# Nanobody swaps against a plant Tnp1/En/Spm transposase

The target is a Tnp1/En/Spm transposase from Mesangiospermae, possibly a single domain of it: MGREVTISKLAFLQSRDKHVLQLEEQHTDMRSRIKHLESLVHKLIGHHESVNKNSKKKCNLLDFSGSGKIVAEGHWSSSDPVELVHFVPLGLNATRVWVDIPRVPNASLWMPTSELHCIEDAIGTTIAWPSDKVVML

The starting nanobody (VHH) is: QVQLVESGGGLVRPGGSLRLSCAASGSLSGLRFMGWYRQAPGKQRELVARIFSSGRTLYADSVKGRFTISRDNAKNAVYLQMNSLKPEDTAVYYCNALILRGRFVLYWGQGTQVTVSS

Structure prediction before any mutation:
Amino acid sequence: MGREVTISKLAFLQSRDKHVLQLEEQHTDMRSRIKHLESLVHKLIGHHESVNKNSKKKCNLLDFSGSGKIVAEGHWSSSDPVELVHFVPLGLNATRVWVDIPRVPNASLWMPTSELHCIEDAIGTTIAWPSDKVVML
Amino acid sequence: QVQLVESGGGLVRPGGSLRLSCAASGSLSGLRFMGWYRQAPGKQRELVARIFSSGRTLYADSVKGRFTISRDNAKNAVYLQMNSLKPEDTAVYYCNALILRGRFVLYWGQGTQVTVSS
Repeated sequence: MGREVTISKLAFLQSRDKHVLQLEEQHTDMRSRIKHLESLVHKLIGHHESVNKNSKKKCNLLDFSGSGKIVAEGHWSSSDPVELVHFVPLGLNATRVWVDIPRVPNASLWMPTSELHCIEDAIGTTIAWPSDKVVML
Repeated sequence: QVQLVESGGGLVRPGGSLRLSCAASGSLSGLRFMGWYRQAPGKQRELVARIFSSGRTLYADSVKGRFTISRDNAKNAVYLQMNSLKPEDTAVYYCNALILRGRFVLYWGQGTQVTVSS
């Protein structure tokens, strides 16, 4: 003899399914609201960068080993941990910077890739650098 | 002083090919590399390809296997062969060169338009 489904048990299962659907709708709405806010933040960041076109946020990159030596001149791009640098999230305590002019072309990168190993390789691209080794000018 | 002049841009259909040329005038003594950047409307300028004085090359991941950079030392020219072009490759393409003479100096060309559209 199989299990019987009482009227009370059927009502419970139907209520559970409605609750799950409500949660899924709330999740979809929250996701859409998050995407909308991310778009607005991106637009605000883009507007700020446009207003500052005439004064790039120039910086010096210090050797990450702690020598105090300037290995490159560049400009600030982002401190947002979720931004990608060569397909890897930037993360906390890191700054995305453009490498403009080498000072020590063969200095090692903090986060090398299979193709980018030293400062000279990264000229004209962005890299991740330790935030405490980026000196704003 | 160094001047860079790009040529070879134009309109091409998806799947097509173009070859960009960059002629350098002046002395390239102290040359570290030459390369290509591109900038699409509303986007940041990005590296496409680079060739070092040693002959080593770098490519953006988005163009690997489709684009080839080469250099003719006798002509002081750098070339970008672009195959299997996509609408996403639409941009102004800029030639550049890094030269060390006392200081590092990065020279830029004027740019050439590449449009990939049906």

The site includes an acidic stretch of the target, with Glu115 in a loop and Glu120 and Asp121 in a helix. Target Ile123, Pro102, Pro105 and Phe87 offer nonpolar surface. Numbering is sequential along each chain and follows no antibody scheme.

All complexes here are modelled, so contacts and binding outcomes are predictions, not measurements. Each trial is compared with the parent sequence, meaning the best design so far.

## CDR1 and CDR2 at the acidic helix

Trial 1, p.Arg50Val/p.Tyr59Arg, ranks lower than the parent sequence. In CDR2, Arg50 hydrogen bonds to the backbone of target Asp121 and Ile123, while Tyr59 only grazes target Glu115. Valine's side chain cannot donate those bonds, a plausible cause, although the variant has no reliable pose to confirm it.

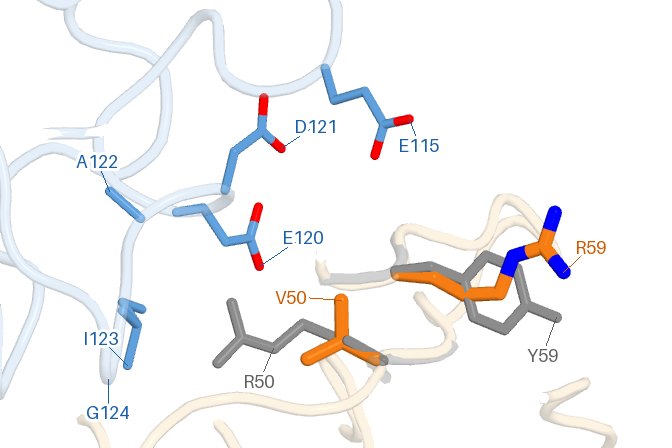
The p.Arg50Val/p.Tyr59Arg swaps on the parent pose, with old side chains gray, new ones orange and target residues, including Glu115, Asp121 and Ile123, blue. Only one of the repeated predictions is pictured each time, with dashes for its possible hydrogen bonds; the text follows the consensus of the predictions, so the two can differ.

In trial 2, p.Phe33Tyr/p.Arg56Leu gives weaker predicted binding. Phe33 in CDR1 rests against target Glu120 and Ile123, and Arg56 in CDR2 forms a salt bridge with target Asp121. Tyrosine keeps the ring whereas leucine removes the charge, so the bridge is the likelier loss, but the new contacts are uncertain.

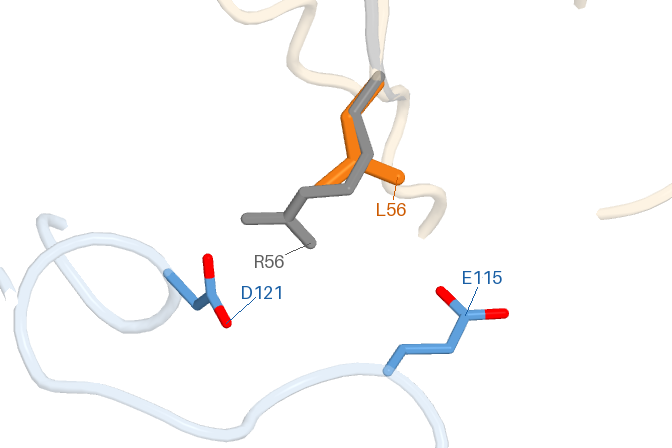
The p.Arg56Leu swap on the parent pose, beside target Glu115 and Asp121.

Trial 3 makes p.Phe33Asn/p.Leu98Ile, and the modelled interface deteriorates. Small, polar asparagine replaces the ring lying against target Ile123, and isoleucine reshapes the CDR3 side chain that meets target Pro102. Either could loosen nonpolar packing, though the variant cannot be placed with confidence.

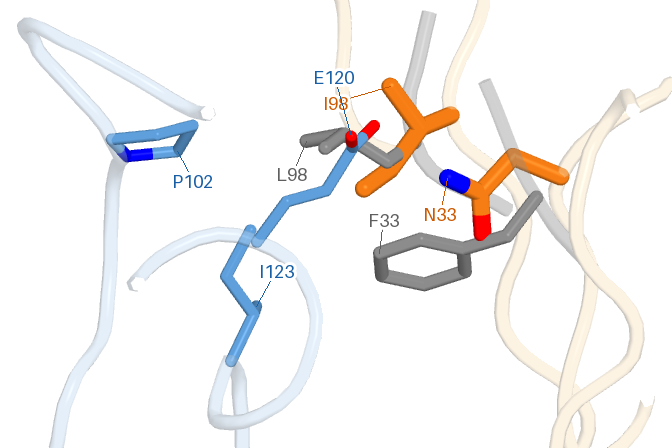
The p.Phe33Asn/p.Leu98Ile swaps on the parent pose, with target Pro102, Glu120 and Ile123.

With p.Phe52Arg/p.Arg56Tyr, trial 4 has lower predicted affinity. Phe52 in CDR2 lies against target Glu120 and Asp121, and the pair effectively moves a positive charge there from position 56. No dependable pose emerges, which suggests that a charge near the acidic helix may need a particular placement.

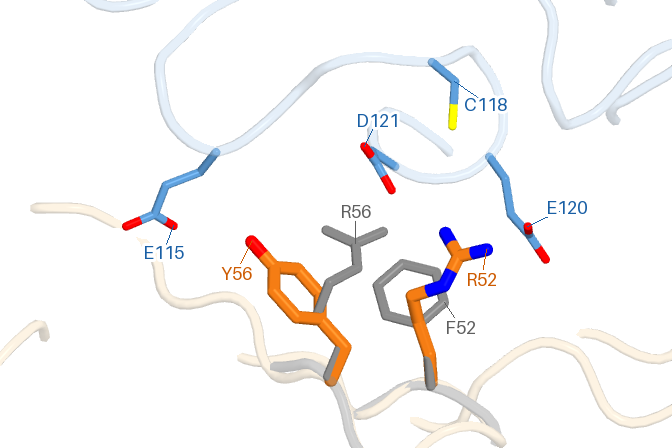
The p.Phe52Arg/p.Arg56Tyr swaps on the parent pose, near target Glu115, Glu120 and Asp121.

Trial 5, p.Arg32Lys/p.Arg50Phe, is predicted to destabilize the complex. Arg32 in CDR1 forms a salt bridge with target Glu120, and lysine keeps the charge with less reach. Phenylalanine cannot replace Arg50's bonds to the target backbone. The pose is unresolved, and the starting design remains the parent sequence.

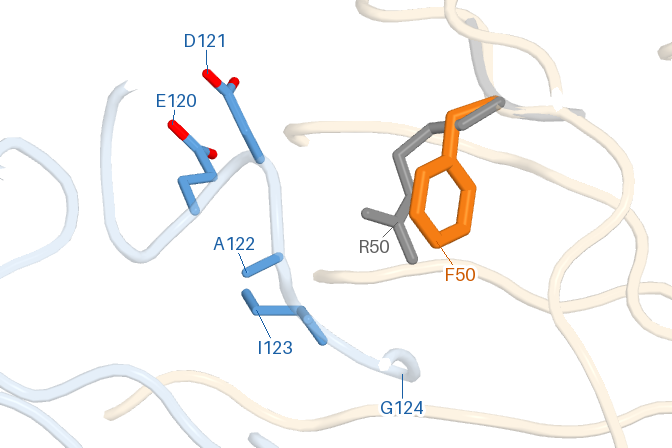
The p.Arg50Phe swap on the parent pose, facing target Glu120 through Gly124.

## CDR3 beside the target prolines

Trial 6, p.Arg103Asp/p.Phe104Tyr, ranks far higher. Binder position 103 makes no consistent target contact as either residue. Phe104 sits against target Pro102 and Pro105. Tyr104 keeps that packing, extends it to target Glu120 and Ile123, and hydrogen bonds to Glu120. A ring for the prolines and a hydroxyl for the acid make tyrosine the likelier contributor, but its effect is not separated from that of Asp103.

The pose also shifts. Binder Arg56 gains a hydrogen bond to the backbone of target Glu115 and contact with target His117, and Leu98 now meets target Ile123. Meanwhile, binder Phe33 loses its packing against target Glu120 and Ile123, and framework Tyr37 loses its bond to the target Ile123 backbone. Both swaps are carried forward.

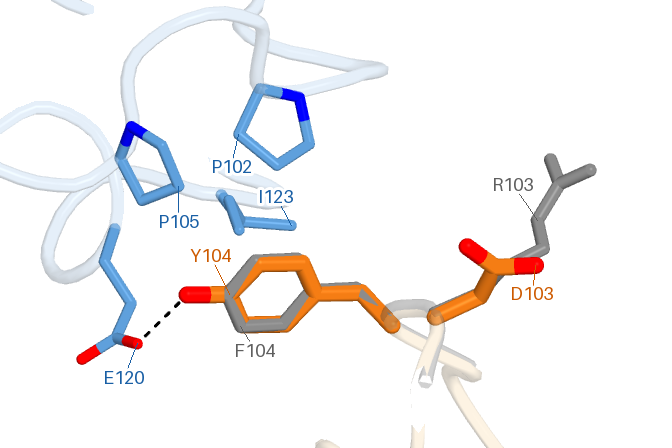
The p.Arg103Asp/p.Phe104Tyr swaps, with the old binder overlaid on the new pose beside target Pro102, Pro105, Glu120 and Ile123.

## The arginines facing the acidic stretch

In trial 7, p.Phe52Asn/p.Arg56Glu makes predicted binding much weaker. In the parent sequence, Phe52 covers target Asp121 and Arg56 pairs with its charge. The variant, which has no trustworthy pose, removes the ring and would put an acid near target Glu115 and Asp121, where repulsion is likely.

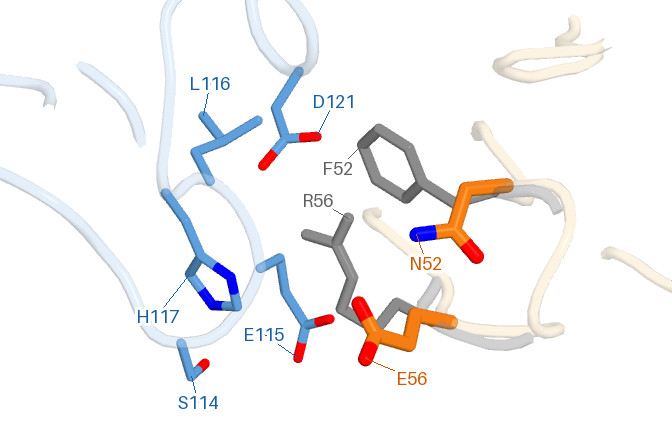
The p.Phe52Asn/p.Arg56Glu swaps on the parent pose, with target Glu115, His117 and Asp121.

Trial 8 introduces p.Arg32Lys/p.Leu98Trp and ranks far lower. Lysine may reproduce Arg32's bridge to target Glu120 poorly, and tryptophan may be too bulky where Leu98 meets target Ile123. Without a credible placement, the two explanations cannot be told apart.

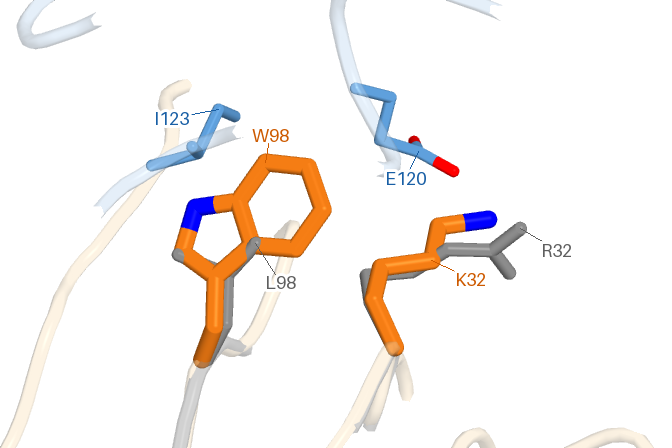
The p.Arg32Lys/p.Leu98Trp swaps on the parent pose, beside target Glu120 and Ile123.

For trial 9, p.Arg32Tyr/p.Arg56Tyr, predicted affinity is much lower. These arginines pair with target Glu120 and Asp121, respectively. The new geometry is uncertain, but neutral tyrosines cannot form either salt bridge, and their hydroxyls are probably a poor substitute.

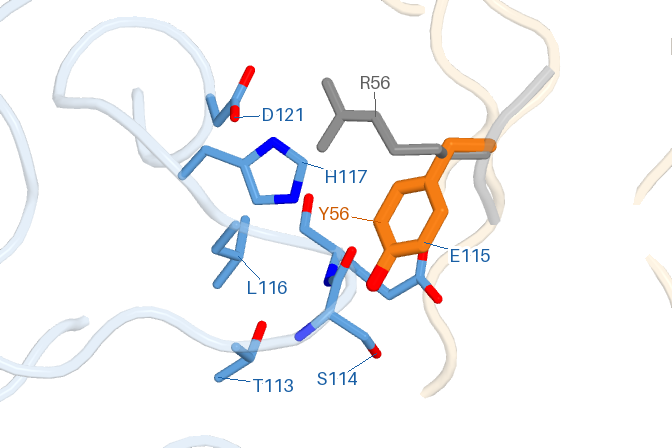
The p.Arg56Tyr swap on the parent pose, near target Thr113 through His117 and Asp121.

Trial 10 brings p.Arg50Ala/p.Tyr104Leu, and the modelled interface deteriorates sharply. Alanine removes the group that bonds to the backbone of target Asp121 and Ile123. Leucine lacks both the ring that covers the target prolines and the hydroxyl for target Glu120. Either loss could explain why no clear pose is found.

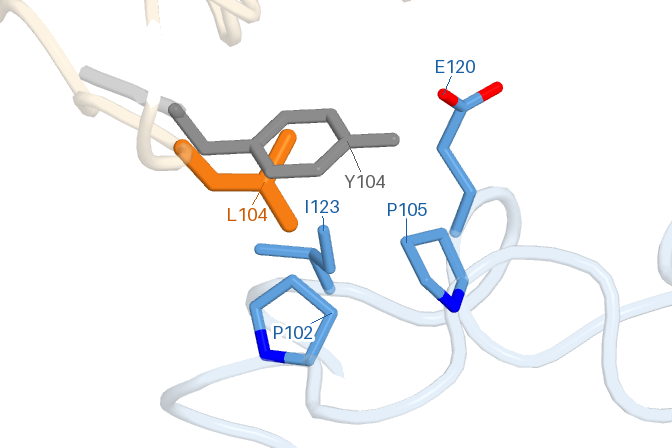
The p.Tyr104Leu swap on the parent pose, among target Pro102, Pro105, Glu120 and Ile123.

## CDR2 along the target's Glu115 loop

Trial 11, p.Ser54Asp/p.Thr57Asn, is predicted to stabilize the complex. Both positions are in CDR2. Residue 54 has no steady contact before or after, and residue 57 only brushes target Glu115 in either form, so the contacts do not explain the gain. Both swaps join the parent sequence.

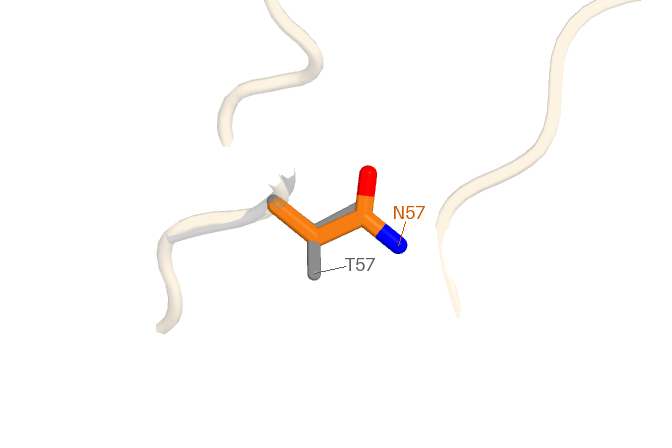
The p.Thr57Asn swap, with the old binder overlaid on the new pose and no target residue close enough to draw.

With p.Phe33Leu/p.Arg56Phe, trial 12 shows far weaker predicted binding. Phe33 now only skims the target, whereas Arg56 engages target Glu115, His117 and Asp121. Phenylalanine can supply neither its backbone hydrogen bond nor its salt bridge. That makes position 56 the main suspect, although the variant's pose is unreliable.

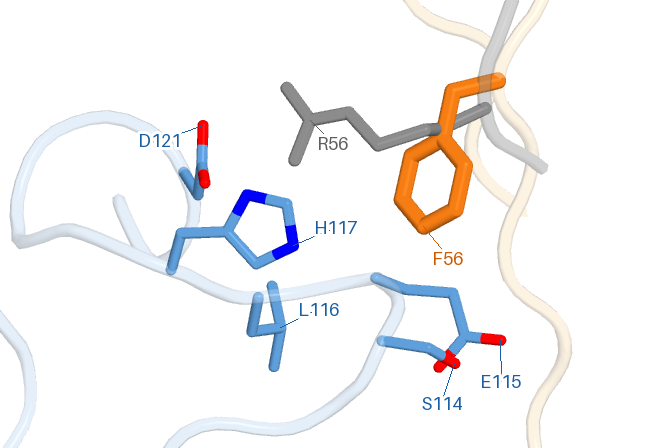
The p.Arg56Phe swap on the parent pose, with target Ser114 through His117 and Asp121.

## CDR3 around target Ile123

Trial 13, p.Leu98His/p.Tyr104Ile, is predicted to destabilize the complex greatly. Leu98 lightly touches target Glu120 and Ile123, and histidine makes that spot more polar. Isoleucine gives up Tyr104's flat ring and its bond to target Glu120, probably the larger cost, but the new contacts cannot be assigned.

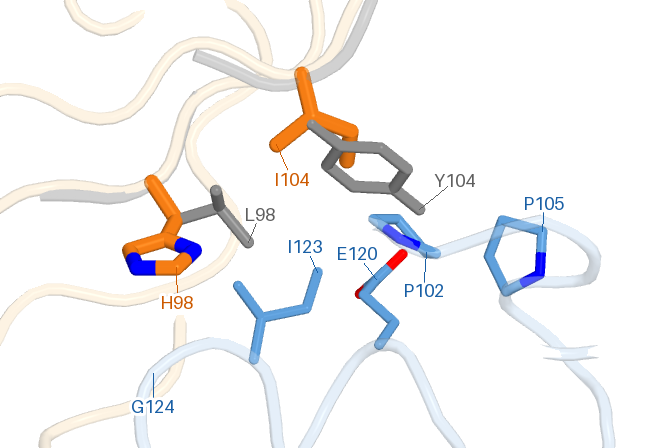
The p.Leu98His/p.Tyr104Ile swaps on the parent pose, near target Pro102, Pro105, Glu120 and Ile123.

In trial 14, p.Tyr59Trp/p.Tyr104Trp ranks much lower. Tyr59 in CDR2 makes only glancing contact with target Phe87, while Tyr104 spans the target prolines and Glu120. Tryptophan is larger and places its hydrogen bond donor differently, so an aromatic ring alone may not suffice at 104. With no firm pose, crowding at 59 also remains possible.

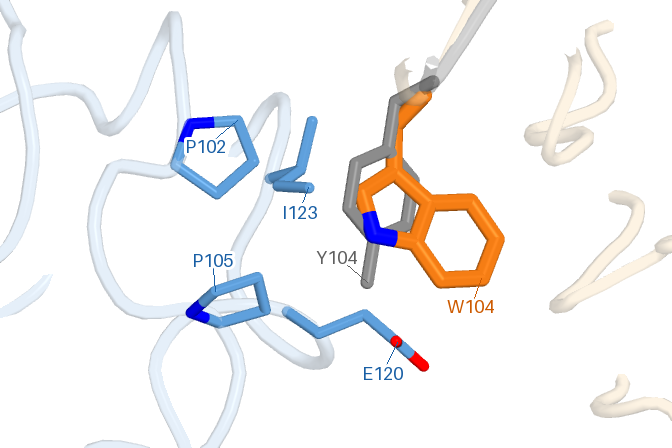
The p.Tyr104Trp swap on the parent pose, against target Pro102, Pro105, Glu120 and Ile123.

Trial 15 makes p.Leu100Val/p.Leu106Met, and predicted affinity is higher. Neither CDR3 leucine has a persistent target contact. Val100 has none either, and Met106 just reaches target Ile123. Flexible methionine may suit that nonpolar edge, but so faint a contact explains little. Both swaps are kept.

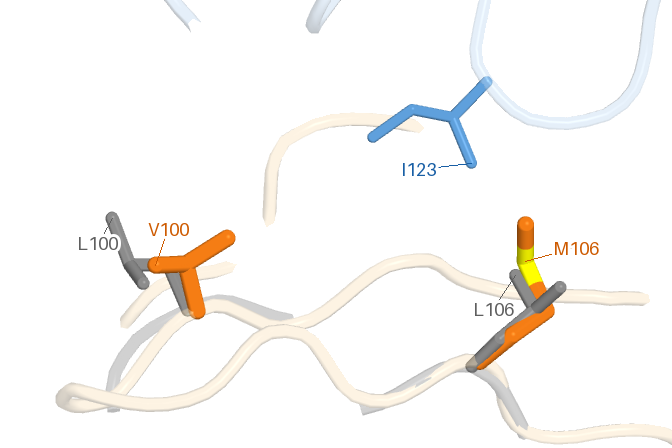
The p.Leu100Val/p.Leu106Met swaps, with the old binder overlaid on the new pose beside target Ile123.

## The whole interface

The best design carries p.Ser54Asp/p.Thr57Asn/p.Leu100Val/p.Arg103Asp/p.Phe104Tyr/p.Leu106Met and ranks far higher than the start, with a confidently modelled interface: QVQLVESGGGLVRPGGSLRLSCAASGSLSGLRFMGWYRQAPGKQRELVARIFSDGRNLYADSVKGRFTISRDNAKNAVYLQMNSLKPEDTAVYYCNALIVRGDYVMYWGQGTQVTVSS

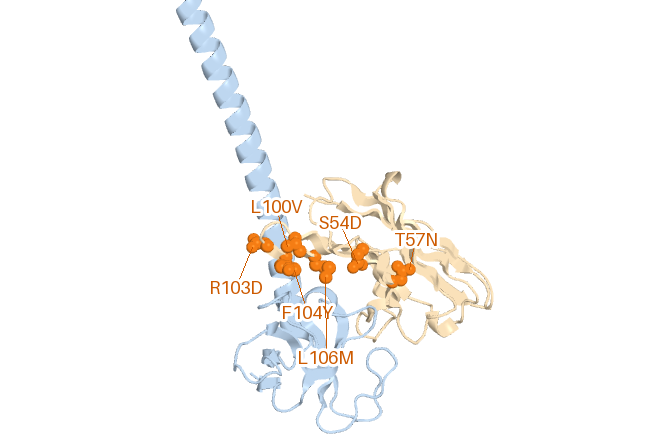
The final complex, with the target pale blue, the binder pale orange and side chains that differ from the start as orange spheres.

The predictions favor a binder with arginines along the acidic stretch: Arg32 for target Glu120, Arg50 for the backbone of target Asp121 and Ile123, and Arg56 for target Asp121 and the Glu115 loop. They also favor tyrosine at 104, where one side chain covers the target prolines and bonds to target Glu120.

Around that core, binder Phe52 lies against target Asp121, and Leu58 against target His86, Glu115 and Leu116. In the framework, Tyr37 bonds to the backbone of target Gly124, while Asp61 and Lys64 meet target Phe87. Of these supporting positions, only 52 is varied here.

Every trial pairs two swaps, so preferences at single positions remain inferences. Still, each pair that replaces Arg32, Arg50, Phe52, Arg56 or Tyr104 ranks lower, even with lysine at 32 or tryptophan at 104, as does each that alters Phe33, Tyr59 or Leu98. The predictions favor keeping these residues, avoiding neutral or acidic side chains at the arginine positions, and exploring the CDR2 and CDR3 margins that make little contact with the target.